Biochemist: How does the starting design, a 72-residue minibinder, sit on its target, the nuclease A inhibitor-like protein?

Target: MPVTLTIRDETTAGGVYSETPLEFSSERITVRELIRERVYQEAQDFNRQEDQRIFRGLVQPTDAERVLNGQRPEYRLKSRRTIDWKPQFEKAVEAFSHNGFFILIDHHQAESLDQVLVVNPRTQVSFVKLTMLVGG

Starting design: MTRMERLQAFEDRVVLRLVLSFQEEVEDVLRNGRDEVRVARIRSKLRFLREHAKANGGPEAVARAEMVLGML

Structure prediction before any mutation:
């Protein structure tokens, strides 16, 4: 059964800054698949844009810099280009393993990439990034 | 409330929510037998959250993370 989940994005500094629907072909998905679909969709959404300089995605792409003082994570590419979702997915998997972001499914932490989630349209999924208050 | 105080209060709430979600997982580990791989992952993430909270002035999150770590 296909299912559409609403993916929330949160930071510790700004709270919920985005809600994006993602469609899955199964009610049973792994955390790895959840990350993959999210990363694939954000890369494709960026690649459809006419002005391809500010990437609003889960992890920083190559040859880009983080935009400071924004309410949401944004990355300025050194040059206009498309984003290949496969390297982005590999970066996201590595970031998950190193606490670059956390995933909450309802009230529970995603513990590992191979964890199987049983989801329905009311399942709440949040990607949470911690921000550092550096320079204080 | 200043902008910095609002950001601090907001950050404490989010970090605390993450720590509390791990408390549920720790209780599950204790109830259903210790899997040392699972314990190591939980401990690592809790230590990370504790250090983040220390660096950003989140004392409630620090106290809770230390309590949950002590359960392991």
């Amino acid at each position: 059964m296909p299912v559409t989940l609403t993916i929330r994005d949160e930071t510790t500094a700004g709270g919920v800054y985005s809600e994006t629907p993602l469609e899955f072909s199964s009610e049973r998905i792994t955390v790895r698949e959840l990350i993959r679909e999210r990363v694939y969709q954000e890369a494709q959404d960026f690649n459809r844009q006419e002005d391809q300089r500010i990437f609003r995605g889960l992890v920083q792409p190559t040859d880009a810099e983080r935009v400071l003082n924004g309410q949401r994570p944004e990355y300025r590419l050194k040059s206009r280009r498309t984003i290949d979702w496969k390297p982005q997915f590999e970066k996201a998997v590595e970031a998950f393993s190193h606490n670059g972001f956390f995933i909450l499914i309802d009230h529970h932490q995603a513990e590992s990439l191979d964890q199987v989630l049983v989801v329905n349209p009311r399942t709440q999924v949040s990607f949470v990034k911690l921000t550092m208050l550096v320079g204080g | 409330m200043t902008r910095m105080e609002r950001l601090q209060a907001f950050e404490d709430r989010v970090v605390l929510r993450l720590v509390l979600s791990f408390q549920e997982e720790v209780e599950d580990v204790l109830r259903n037998g210790r899997d040392e791989v699972r314990v190591a992952r939980i401990r690592s993430k809790l230590r990370f959250l504790r250090e983040h909270a220390k660096a950003n002035g989140g004392p409630e999150a620090v106290a809770r993370a230390e309590m949950v770590l002590g359960m392991l």

Structural biologist: It uses two helices. On helix 1, F10, E11 and V14 meet the target loop around T12, L18 rests on the target's hydrophobic F102, L104 and V128, and S21, F22 and E25 face target loop H108 to E111. Helix 2 brings K45, F48, L49 and H52 against target N99, F102, L130 and T131. All structures and outcomes here are computed predictions, not experimental measurements.

Biochemist: Take each variant against the incumbent, the best design so far. Does E25L/K45E leave binding unchanged?

Structural biologist: No, predicted binding drops sharply. In the start, binder E25 hydrogen-bonds to target H108 but lies near the like-charged E111, while binder K45 bonds to target N99 and touches F102. The variant cannot be placed reliably, and this pair alone cannot tell us which change is responsible. The start stays.

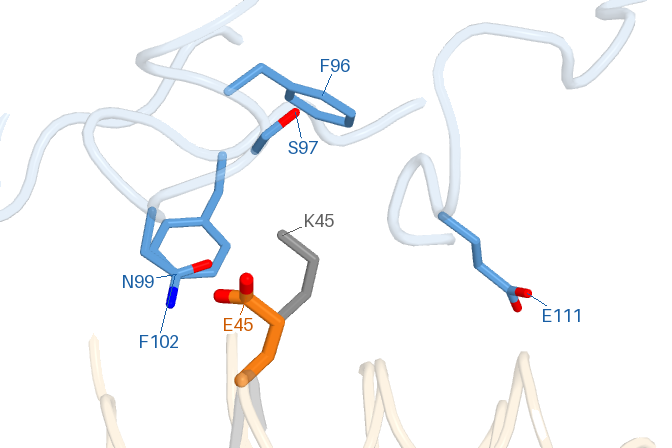
K45E overlaid on the earlier pose, with the old side chain gray, the new one orange, and target residues including N99, F102 and E111 blue. Each close-up shows one of several predicted models, with close polar atoms joined by dashes; some don't hold up in repeat predictions, and the text doesn't count them.

Biochemist: Does E25L alone tend to improve or spoil binding?

Structural biologist: It improves predicted binding greatly and becomes the incumbent. Leucine gives up the bond to target H108 and lies against Q109 and E111, while binder K45 gains a hydrogen bond to the target's F96 backbone. Relief of charge repulsion probably explains the gain. This also implicates K45E in the previous loss, perhaps because it puts another acid near target E111.

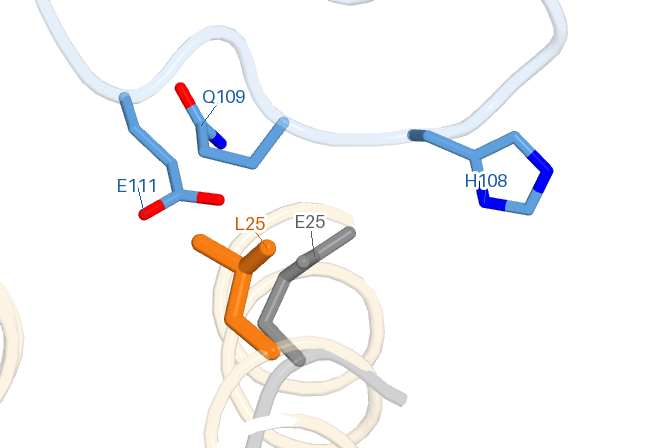
E25L beside target H108, Q109 and E111.

Biochemist: Tell me whether L18Q gains or loses affinity.

Structural biologist: It loses a great deal of predicted affinity. Leucine touches target F102, L104 and V128; glutamine keeps only V128 and adds a hydrogen bond to Q109. That bond apparently cannot repay the lost hydrophobic packing on the target's strands.

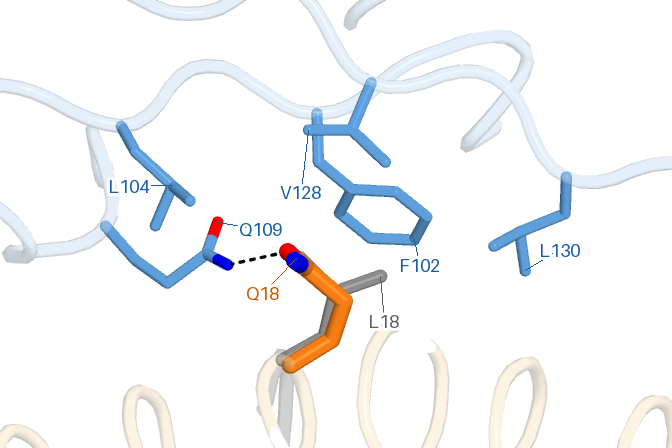
L18Q among target F102, L104, Q109 and V128.

Biochemist: Is L18K bad news for binding?

Structural biologist: Yes, very bad news in the prediction, with no dependable pose. Lysine would bring a charge onto the nonpolar patch that leucine covers, and stripping water from that charge is likely costly.

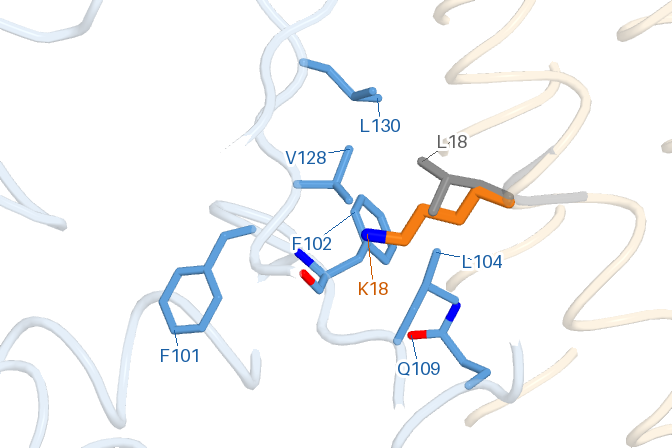
L18K overlaid on the earlier pose, near target F102, L104 and V128.

Biochemist: Rate F22L/F48R: helps, hurts, or neutral?

Structural biologist: It helps predicted binding, and both changes carry forward. On helix 1, L22 keeps the contact with target Q109 but gives up F102. On helix 2, R48 touches target N99, F102 and L130 just as phenylalanine does, plausibly using its long aliphatic stem. Elsewhere, binder L18 gains a backbone hydrogen bond to target Q109 and binder E11 reaches target L133, while binder K45 loses its bond to target F96. Neither change can take the credit alone.

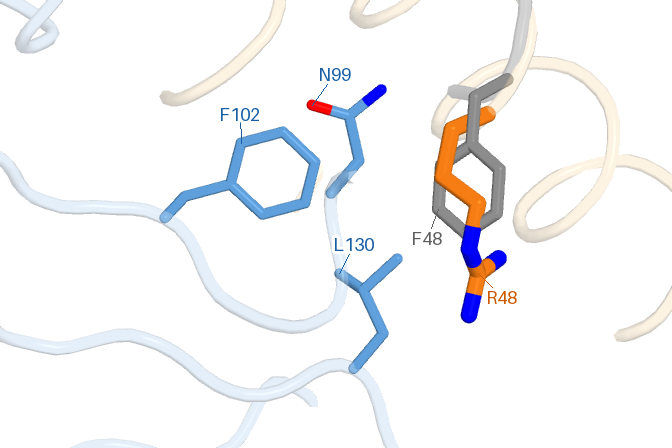
F48R beside target N99, F102 and L130.

Biochemist: Does F10R leave binding unchanged?

Structural biologist: Yes, modelled binding is about the same, so F10 stays. Its ring lies along target loop T12 to G15, whereas arginine hydrogen-bonds to that loop's backbone at A13. One kind of contact seems to substitute for the other.

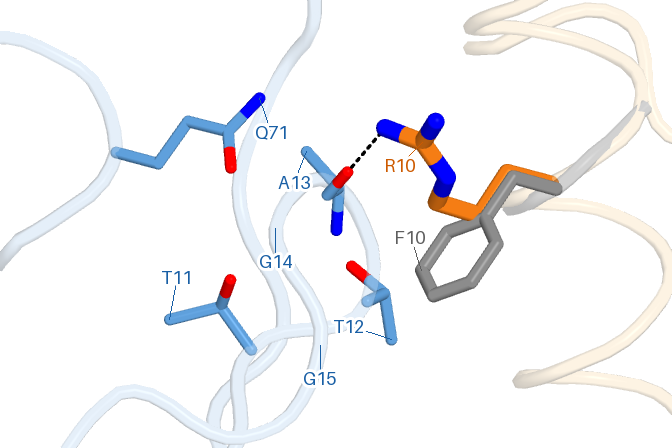
F10R along target T12, A13, G14 and G15.

Biochemist: Would S44N improve binding or spoil it?

Structural biologist: Neither, by the prediction. Serine on helix 2 hydrogen-bonds to target N99, which asparagine only grazes. Neighbouring binder K45 gains packing against that same residue, possibly compensating. The incumbent stands.

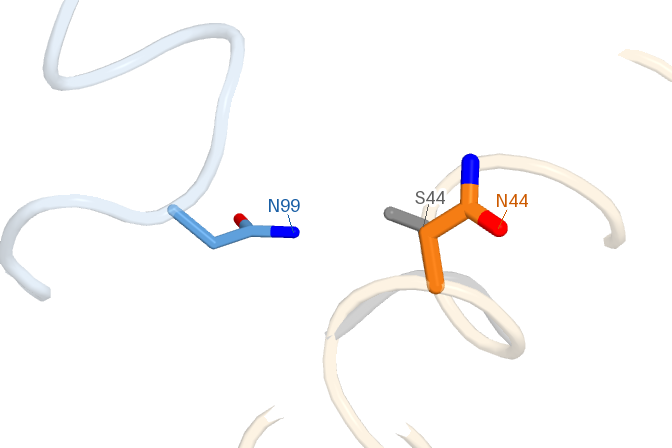
S44N beside target N99.

Biochemist: Does L18V/I42R gain or lose affinity?

Structural biologist: It is predicted to lose heavily, and its placement is uncertain. Valine may be too short to reach target L104 and V128 as leucine does. Binder I42, on helix 2, has no consistent target contact, though arginine there could disturb the binder's own fold. The two effects cannot be separated.

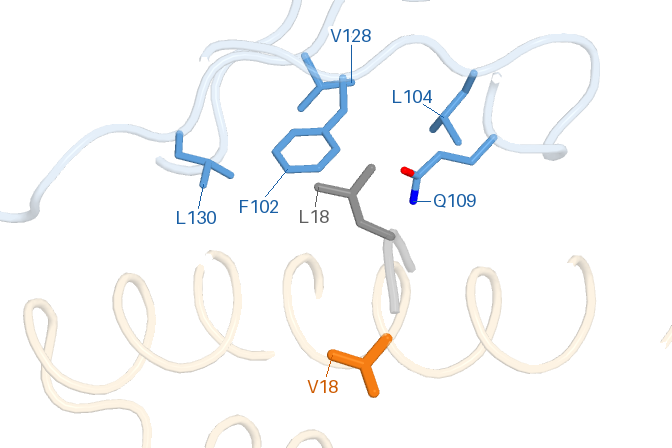
L18V overlaid on the earlier pose, near target F102, L104 and V128.

Biochemist: Is L18K bad news on the present incumbent, with L22 and R48 in place?

Structural biologist: Yes, expected binding again falls steeply, and no trustworthy pose emerges. The changed surroundings apparently make a charge no more welcome against target L104 and V128.

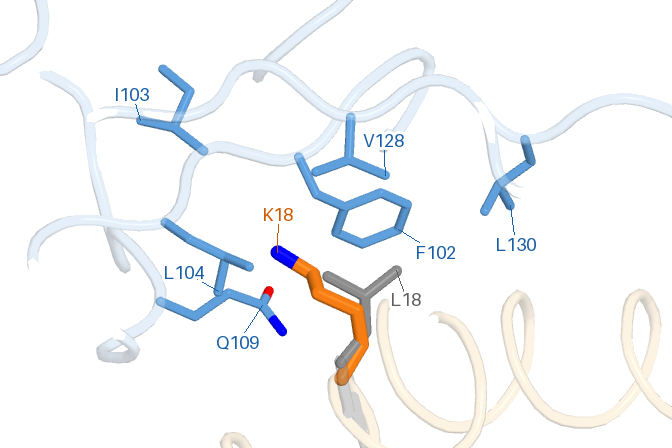
L18K overlaid on the earlier pose, with target F102, L104, Q109 and V128.

Biochemist: How would you rate L22R?

Structural biologist: It hurts predicted binding badly. Leucine rests against target Q109, and the arginine variant has no reliable pose to inspect. Since phenylalanine also fits here, charge or length seems a likelier problem than bulk alone.

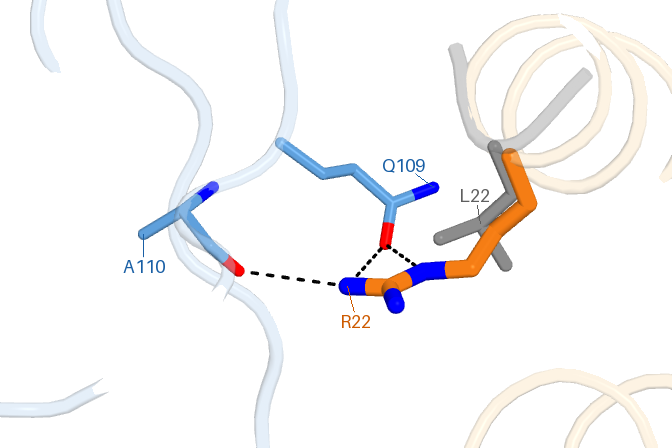
L22R overlaid on the earlier pose, beside target Q109 and A110.

Biochemist: Does binding stay the same with K45R?

Structural biologist: Yes, computed binding is about level. Both side chains lie against target F102 and E111. Arginine trades lysine's hydrogen bond to target N99 for bonds to Q109 and the backbone of A110 and E111. Extra hydrogen bonds need not add strength, since each replaces one with water. K45 stays.

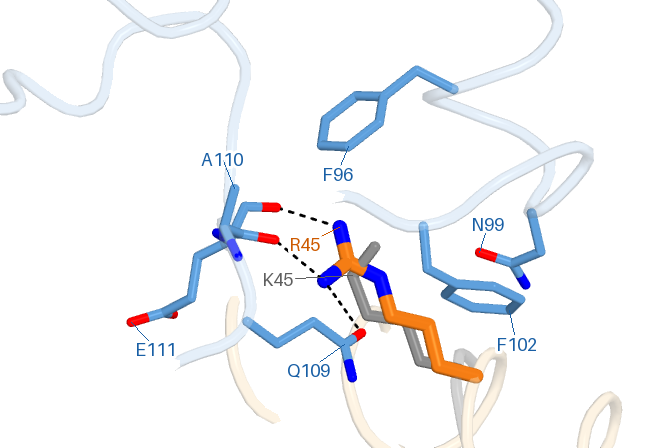
K45R among target N99, F102, Q109, A110 and E111.

Biochemist: Does H52L tend to improve or spoil things?

Structural biologist: It spoils predicted binding severely. Histidine on helix 2 fits against target L130, T131 and M132 and hydrogen-bonds to the T131 backbone. Leucine retains only L130, and on the binder's other helix, Q8 and E11 lose touch with target L133. The site seems to need histidine's shape and polar ring more than hydrophobicity.

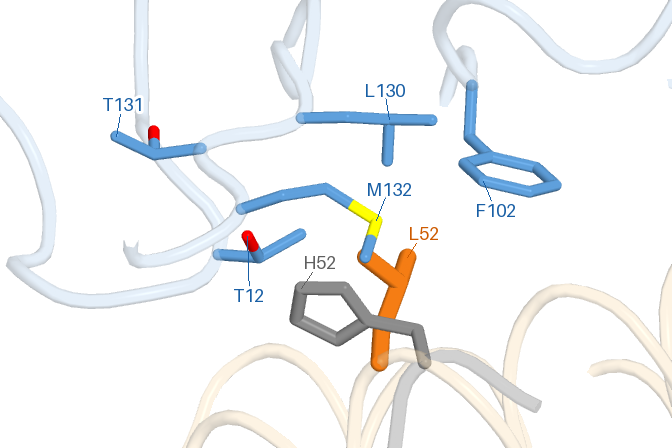
H52L beside target L130, T131 and M132.

Biochemist: Tell me which way affinity goes with E11S.

Structural biologist: Predicted affinity rises, making this the incumbent. Glutamate on helix 1 hydrogen-bonds to target T12 and touches L133; serine simply sits against T12. Binder L7 now reaches target L133, and binder S21 meets target H108. A small, uncharged residue may let the helix settle better, though the contacts do not establish why.

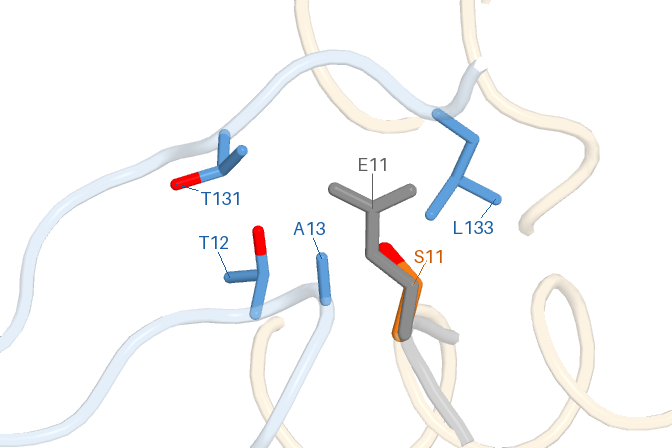
E11S near target T12, A13, T131 and L133.

Biochemist: Is F10Q/L25H bad news?

Structural biologist: No, it is predicted to be neither good nor bad, and is not kept. Q10 only brushes the target T12 loop that phenylalanine covers. H25 keeps leucine's contact with target E111 and adds hydrogen bonds to it and to the Q109 backbone. A loss and a gain may cancel, or both changes may matter little.

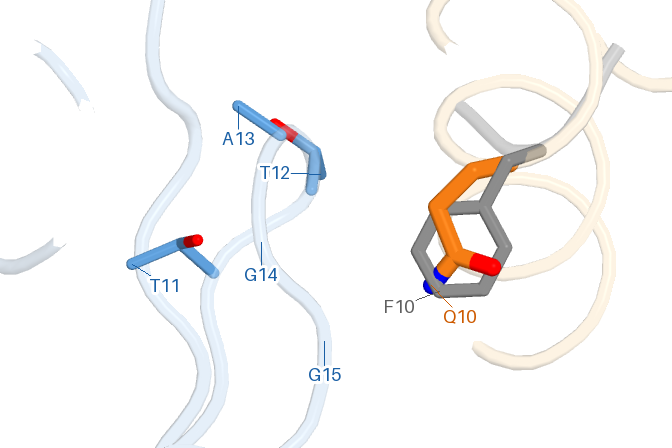
F10Q along target T12, A13, G14 and G15.

Biochemist: Rate F10T/L18S: helps, hurts, or neutral?

Structural biologist: It hurts modelled binding. T10 hardly reaches the target T12 loop. S18 preserves the backbone hydrogen bond to target Q109 but loses F102, L104 and V128. The earlier variants make position 18 the likelier cause, although this pair does not isolate it.

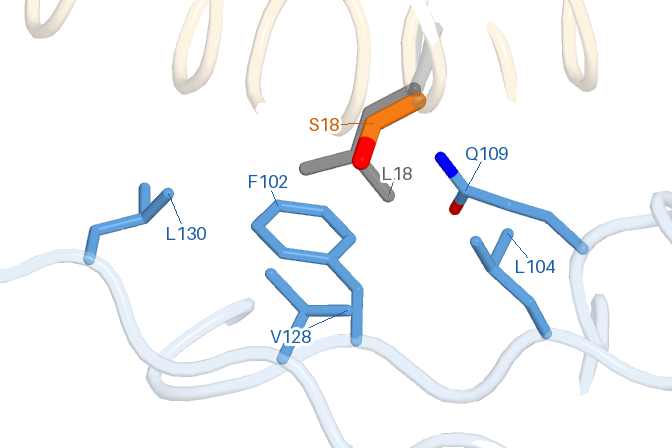
L18S among target F102, L104, Q109 and V128.

Biochemist: Does A55I leave binding unchanged?

Structural biologist: Yes, essentially unchanged in the prediction, so alanine stays. Isoleucine on helix 2 packs against target M132, which alanine scarcely reaches, while binder S21 loses contact with target H108. Extra packing on this loop seems to offer little.

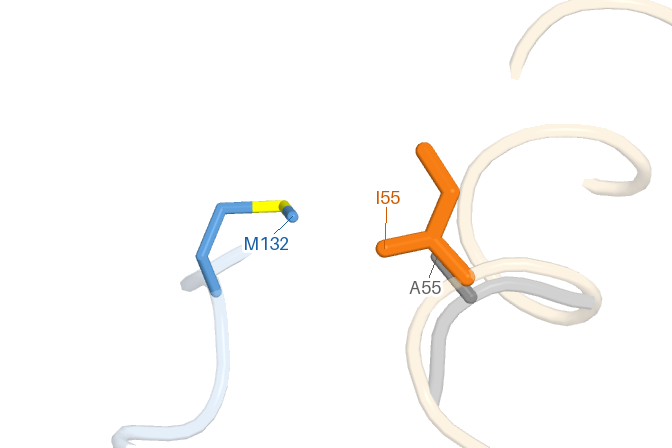
A55I beside target M132.

Biochemist: Would L22A improve or spoil binding?

Structural biologist: It is expected to do neither, and L22 remains. Alanine nearly loses leucine's contact with target Q109, and binder K45 loses its bond to target N99, but contacts appear elsewhere, including binder S11 with target L133. Leucine's packing here looks dispensable, even though arginine is poorly tolerated.

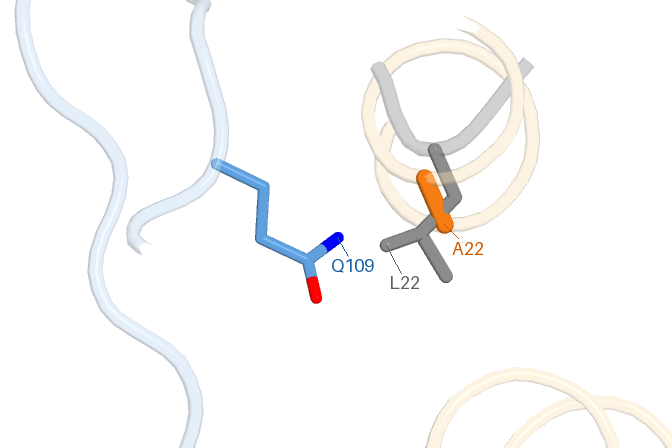
L22A beside target Q109.

Biochemist: Which design comes out best overall?

Structural biologist: The one carrying E11S/F22L/E25L/F48R. It is predicted to bind far better than the start, with a confidently modelled interface.

Final design: MTRMERLQAFSDRVVLRLVLSLQELVEDVLRNGRDEVRVARIRSKLRRLREHAKANGGPEAVARAEMVLGML

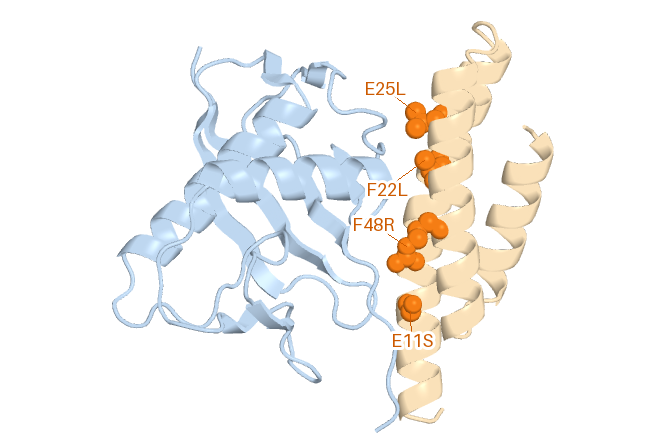
The final complex, with the target pale blue, the binder pale orange, and the side chains of E11S/F22L/E25L/F48R as orange spheres.

Biochemist: What does this target want from a binder?

Structural biologist: The predictions favor leucine at binder position 18, covering target F102, L104 and V128, and histidine at 52, against target L130 to M132. They favor lysine or arginine at binder 45, near target F102, and an uncharged residue at binder 25, beside target E111: leucine serves, and histidine may too. At binder 11, small serine is preferred to glutamate. Leucine at 22 and arginine at 48 are supported as a pair, with alanine also tolerated at 22. Binder positions 10, 44 and 55 show some latitude.

They argue against acids at binder 25 and 45, arginine at 22, leucine at 52 and, most consistently, polar or charged side chains in place of L18.